# Fitting a nanobody to the helix and strand of a glutaredoxin family protein

The site on this target, a glutaredoxin family protein from Planctomycetota, poses a mixed chemical problem. A helix displays aromatic rings among acidic and basic side chains, and a neighbouring strand offers backbone hydrogen bonds. A binder has to cover the greasy surfaces while compensating any polar groups it takes out of water.

Target sequence: MNKVTFFTKDCCPLCESAWFVVERLRGRLPFDVEKIDITDPGNRRWYAMYCNDIPVIHLNGREVFRHRVSERRLRELIESAEGGA

Starting nanobody (VHH, 121 residues): QVQLVESGGGLVQAGGSLRLSCAASGFTSFNLYMHWYRQAPGKEREWVAAISTESGRSHYADSVKGRFTISRDNAKNTVYLQMNSLKPEDTAVYYCNVIEISRSSTSKLYWGQGTQVTVSA

Here is the predicted structure of the unmutated complex.
Amino acid sequence: MNKVTFFTKDCCPLCESAWFVVERLRGRLPFDVEKIDITDPGNRRWYAMYCNDIPVIHLNGREVFRHRVSERRLRELIESAEGGA
Amino acid sequence: QVQLVESGGGLVQAGGSLRLSCAASGFTSFNLYMHWYRQAPGKEREWVAAISTESGRSHYADSVKGRFTISRDNAKNTVYLQMNSLKPEDTAVYYCNVIEISRSSTSKLYWGQGTQVTVSA
């Protein structure tokens, strides 16, 4: 099962817009979803890495988007990963 | 265990209005959006509208913009879809949907049973 990891924080309008795209795609295509709040105390490494670039999206541990997401591109990436199985 | 119950469907003449409700219970984790989908006989399920449970930000499919309004009552864990200026093309079973995000990195997709909307010419 493909895994999408969504790096975010509270009070982030770009994050909310990008998250809507991920949720809408999840209603049409199977994949696991994880959200990581980079401001949580256990996530200082992610904060240092991404604080100026959120939202950041990984597919199967690999960064595929930052700042904005394309539903079409994310779907294509997920479908390509499934096809390689 | 998340449960979603839709209500408010029925038969209405073109130009009429209906208000759908989606009552949610059993949430133990946060989700950002509650979504409405619809499916007409012989067609693919179509996304209709969504509302953020945090900000109240709403999104609409182009086919319903200006006619449908999504709203929420967080105290009741209920989302509403006000459907005005209904057309025969709006005839479908309407479903609400949420994603529950698990701590074990497994997400779960929940659907209600659906409510029938029929718009006669």

The structures here are generated by modelling and the binding effects are predicted from them, so neither is measured. Numbering runs sequentially along each chain and follows no antibody scheme. Every replacement is in the binder, and each candidate is compared with the current lead, initially the starting nanobody.

## Candidate 1: S55T+I99L+S105P

Once S55T+I99L+S105P is introduced, the predicted interaction weakens greatly. In the current lead, S55 in CDR2 hydrogen-bonds to target E16. In CDR3, I99 rests against target E23 and R26, and binder S105 hydrogen-bonds to target K3. Proline removes a hydroxyl and restricts the backbone, which may disturb the loop, but the candidate has no reliable docking geometry and no replacement can be singled out.

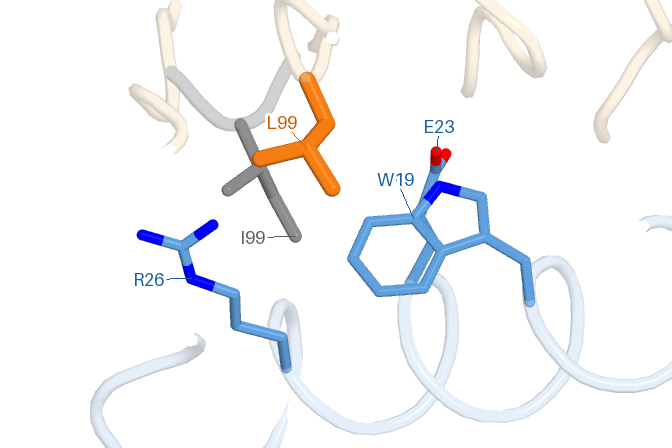
I99L near target W19, E23 and R26, with the old side chain in gray, the new one in orange and target residues in blue. Dashes in these pictures mark polar contacts in a single prediction; only those that persist from model to model count as bonds in the text.

## Candidate 2: S107T

The S107T variant looks, in the prediction, like a worse binder than the current lead. S107 in CDR3 lies against target V33 and hydrogen-bonds to its backbone. Threonine keeps the hydroxyl and adds a methyl group, which this version of the loop may accommodate poorly. Its placement is too uncertain to tell.

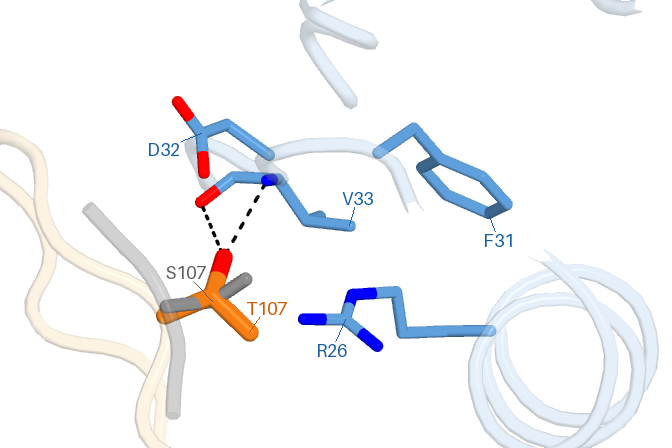
S107T beside target R26, F31, D32 and V33.

## Candidate 3: Y33K+H35N+S55H+S105H

Put simply, Y33K+H35N+S55H+S105H is expected to make the binder stick far less tightly. In CDR1, Y33 spreads across target E16, W19, F20 and E23, while binder H35 touches target F20 and hydrogen-bonds to target E23. Losing both rings plausibly uncovers the helix's aromatic patch. However, both serines also had hydrogen-bonding partners, and the new contacts are unresolved.

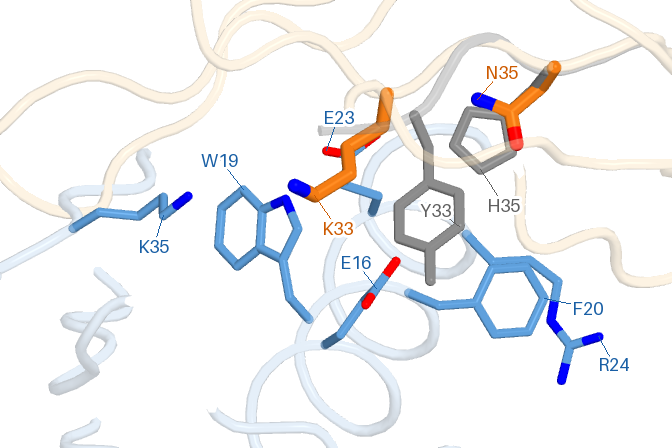
Y33K and H35N laid onto the earlier design's pose, near target W19, F20 and E23.

## Candidate 4: L109H

What L109H produces is much weaker predicted binding. L109 in CDR3 sits against target R26 and G27. Leucine suits the aliphatic stretch of an arginine and the exposed backbone at a glycine, and a polar, flat imidazole probably fits less well. No dependable arrangement of the complex emerges to confirm this.

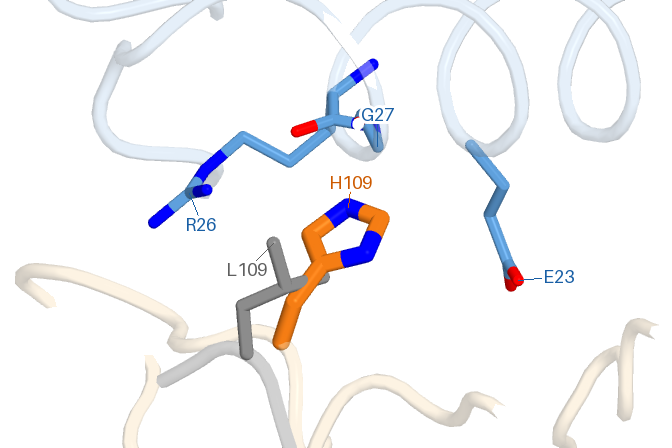
L109H laid onto the earlier design's pose, near target E23, R26 and G27.

## Candidate 5: F30D+R57T+T106R

For the modelled complex, F30D+R57T+T106R is a strongly affinity-reducing change. F30 in CDR1 only grazes target K35, and T106 in CDR3 only grazes target D32, while R57 in CDR2 hydrogen-bonds to target S17. Threonine may be too short to keep that bond. The new charges look complementary to their target neighbours, but the candidate cannot be placed well enough to show any pairing.

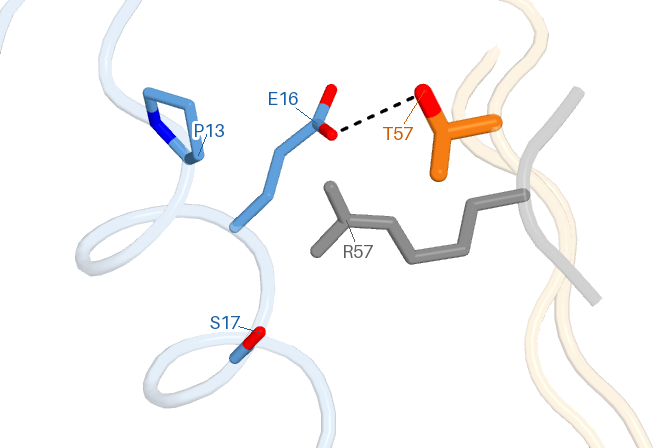
R57T near target P13, E16 and S17.

## Candidate 6: L32Q+Y33F+R57Q+S107Y

With L32Q+Y33F+R57Q+S107Y in place, the computed interaction weakens sharply. L32 in CDR1 leans on target W19, and glutamine makes that position polar. Y33F deletes the hydroxyl that likely bonds to the backbone of target E16, R57Q alters the partner of target S17, and S107Y puts a large ring where serine met the strand. Any of these could contribute, since the binding geometry is unsettled.

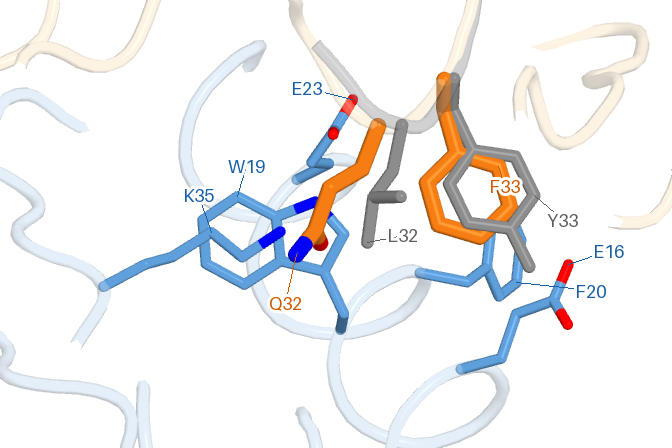
Y33F and L32Q laid onto the earlier design's pose, near target E16, W19, F20 and E23.

## Candidate 7: L32F+Y33F+S55A+T106N

The L32F+Y33F+S55A+T106N variant is predicted to be a worse binder than the current lead. CDR1 stays hydrophobic opposite target W19 and F20, and T106N alters a marginal contact. Y33F and S55A both strip hydroxyls from residues that hydrogen-bond to target E16. That is a possible cost, though there is no trustworthy model of the new interface.

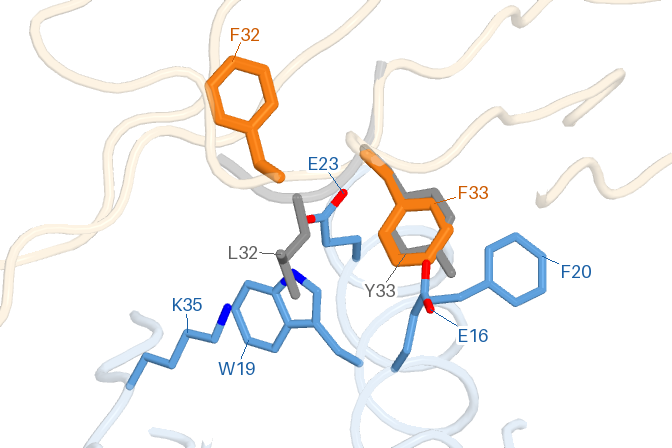
Y33F and L32F near target E16, W19, F20 and E23.

## Candidate 8: Y33R+A50L+H59Q+I101F

In short, Y33R+A50L+H59Q+I101F makes the modelled binder hold on far less tightly. Binder Y33, together with A50 and H59 in CDR2, surrounds target F20, while I101 in CDR3 contacts target W19 and K35. Changing size and polarity around these rings all at once may spoil the fit, although where this candidate sits is uncertain. The starting nanobody remains the current lead.

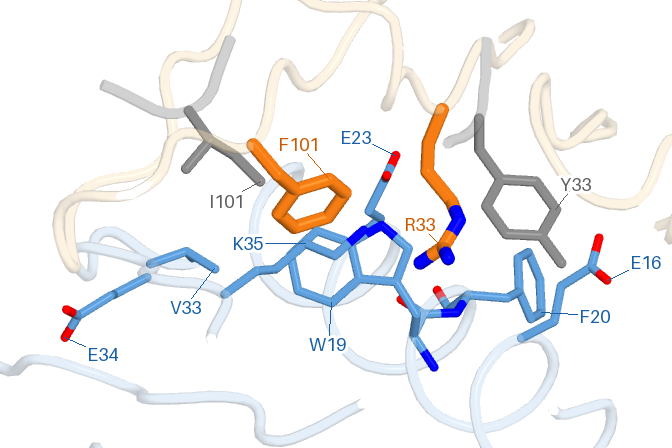
Y33R and I101F laid onto the earlier design's pose, near target W19, F20, E23 and K35.

## Candidate 9: I99N

What I99N yields is tighter predicted binding. Isoleucine offered only nonpolar contact to target E23 and R26. Asparagine stays against the glutamate and hydrogen-bonds to the arginine, suggesting that a small, neutral amide suits this charged spot.

The whole binder also shifts. Its framework Y37 now meets target G27 and R28, and framework E44 forms a salt bridge with target R28, while binder Y33 and S52 give up their hydrogen bonds to target E16. The gain may owe as much to this repositioning as to the local bond. I99N is carried forward in the new current lead.

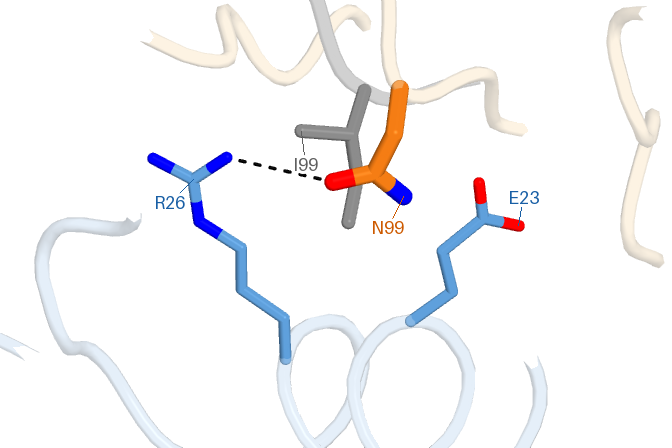
I99N beside target E23 and R26.

## Candidate 10: I101L

For the computed complex, I101L is an affinity-reducing change. Binder I101 nestles against target W19 and K35, whereas leucine only brushes the lysine. Binder S105 also loses a hydrogen bond to the backbone of target K35. Moving the side chain's branch point appears to loosen this version of CDR3 from the strand, and the current lead keeps I101.

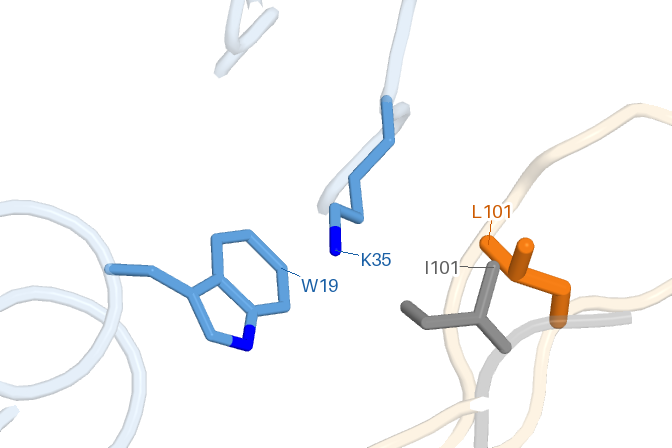
I101L beside target W19 and K35.

## Candidate 11: R57A+N99R+T106R

Once R57A+N99R+T106R is introduced, the modelled interaction becomes much weaker. In the current lead, R57 has no persistent target contact and T106 merely skims target V33, so suspicion falls on N99R. It swaps the amide bonded to target R26 for a long side chain that could repel that arginine. The replacement is not tested alone, however, and the new geometry is unreliable.

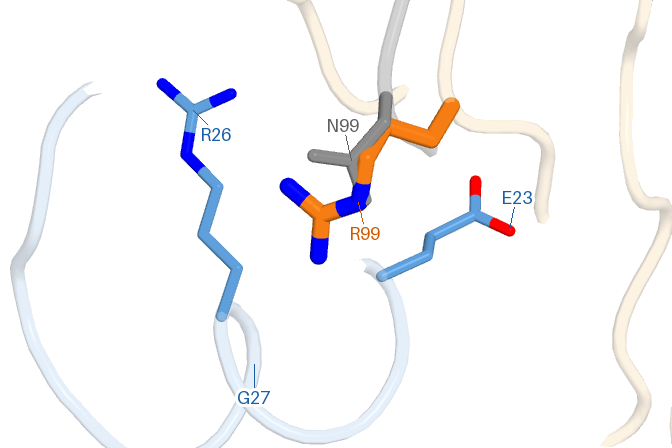
N99R near target E23, R26 and G27.

## Candidate 12: S102L+S104G+S107T

The S102L+S104G+S107T variant looks like a better binder than the current lead in the prediction. CDR3 positions 102 and 104 make no lasting target contact before or after. Like the serine it replaces, T107 hydrogen-bonds to target R26 and pairs backbone to backbone with target V33. It loses a backbone bond to that arginine but adds a side-chain bond to the valine's backbone.

Elsewhere, binder S105 gains packing against target E34 and I36, and binder H35 against target R24, while binder I101 leaves target W19. S107T alone was unfavourable in candidate 2, so either the shifted pose or the neighbouring replacements may accommodate it, or those replacements outweigh its cost. All three enter the current lead.

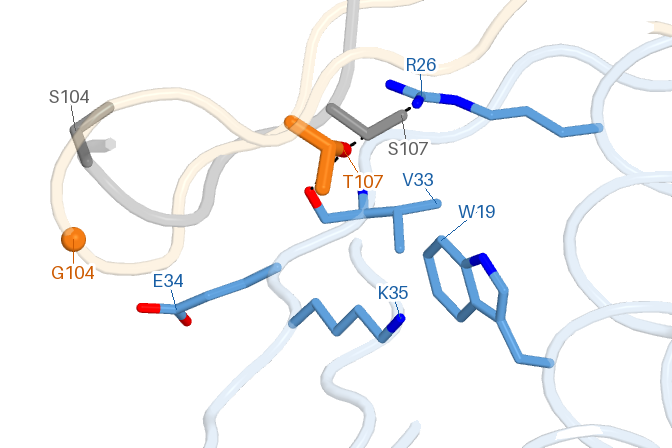
S107T and S104G near target R26, V33, E34 and K35.

## Candidate 13: L32Y+Y33H+E54R+I101L

Put simply, L32Y+Y33H+E54R+I101L is predicted to make the binder stick more tightly. Y33 lay against target F20, whereas H33 contacts and hydrogen-bonds to target E23, joining binder H35 at that carboxylate. This is the most visible chemical gain, though it is not isolated.

Neither Y32 nor R54 in CDR2 engages the target consistently. Binder L101 again only brushes target K35, and binder S105 slips off target I36. Given candidate 10, I101L may simply be a passenger. All four replacements are carried forward.

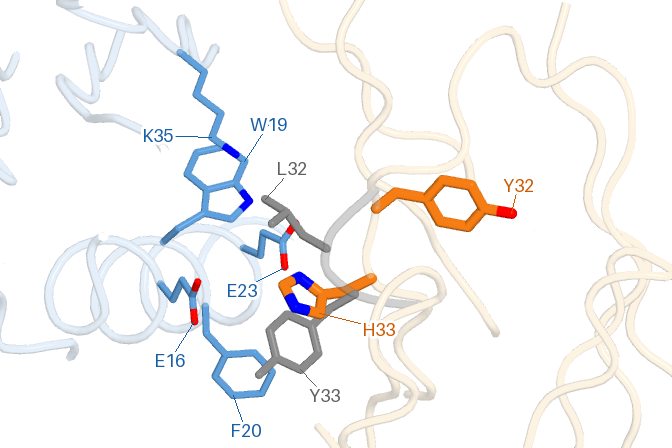
Y33H and L32Y near target W19, F20, E23 and K35.

## Candidate 14: N97L+S105Q+T107D+L109I

The result of N97L+S105Q+T107D+L109I, all in CDR3, is far weaker computed binding. D107 forms a salt bridge with target R26 and keeps its strand bonds, I109 still meets that arginine, and position 97 stays peripheral.

However, Q105 loses the serine's hydrogen bond to target E34 and its backbone pairing with target K35. Binder N99 no longer bonds to target R26, and binder H35 and W47 come off target F20. The salt bridge and scattered new contacts apparently cannot repay these losses.

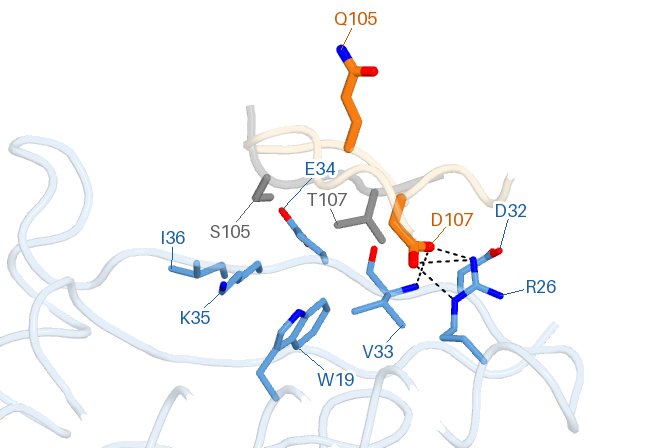
T107D and S105Q near target R26, V33, E34 and K35.

## Candidate 15: N99K+T107S+L109Q

For the binder in complex with the target, N99K+T107S+L109Q is predicted to reduce affinity greatly. K99 bonds to the backbone of target E23 instead of to target R26. S107 loses threonine's packing against target V33, and binder Q109 trades packing against target R26 for a bond to its backbone. Binder S105 again unpairs from target K35. The new polar contacts seem to be poor substitutes for a closely fitted loop.

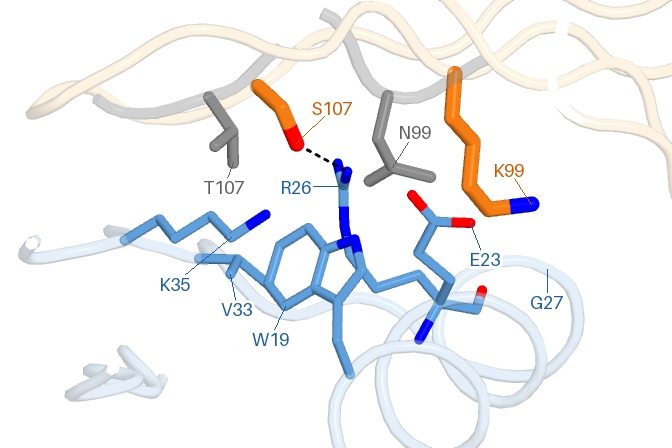
T107S and N99K near target E23, R26, V33 and K35.

## Candidate 16: H35M

Once H35M is introduced, the predicted interaction weakens. Methionine preserves this CDR1 position's packing against target F20 and E23 and also reaches target R24, but it cannot donate histidine's hydrogen bond to the glutamate. That bond appears to be worth more than the extra nonpolar contact, and H35 stays.

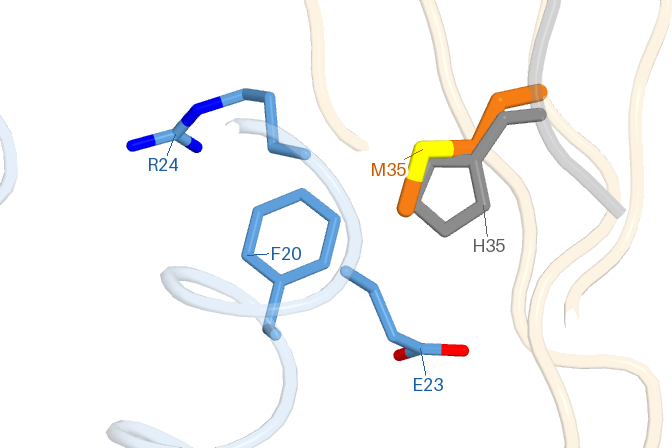
H35M beside target F20, E23 and R24.

## The resulting design

The overall best is candidate 13, which carries L32Y+Y33H+E54R+I99N+I101L+S102L+S104G+S107T. It is predicted to bind far better than the starting nanobody, and its interface is modelled with confidence.

Final sequence: QVQLVESGGGLVQAGGSLRLSCAASGFTSFNYHMHWYRQAPGKEREWVAAISTRSGRSHYADSVKGRFTISRDNAKNTVYLQMNSLKPEDTAVYYCNVNELLRGSTTKLYWGQGTQVTVSA

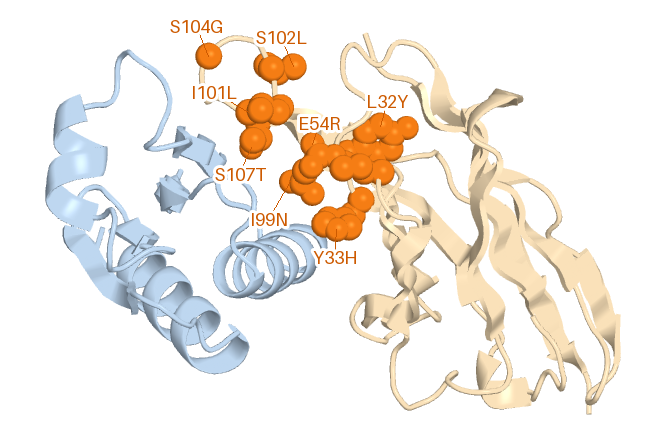
The final complex, with the target in pale blue, the binder in pale orange and side chains that differ from the start as orange spheres.

## What this target wants from a binder

Along the helix, the predictions favor nonpolar cover for target F20, supplied by binder H35, W47, A50 and H59, alongside compact hydrogen-bonding partners for the charges. Binder histidines 33 and 35 serve target E23, and asparagine 99 serves target R26. Single replacements support N99 and H35, as well as leucine at 109 against target R26.

The framework also carries the interface, although it is never varied here. Binder Y37, R45 and W111 gather around target G27 and R28, and binder E44 forms salt bridges with target R28 and R75.

Along the strand, the predictions favor small hydroxyl-bearing residues at binder 105 and 107, with backbones paired to target K35 and V33 respectively. They disfavor histidine at binder 109 and methionine at binder 35. On the weaker evidence of combined replacements, they also disfavor long cations at 99 and wholesale changes around target F20. An added salt bridge or extra packing is not expected to help if existing hydrogen bonds are sacrificed, and a replacement that is unfavourable alone can still belong to a favourable combination.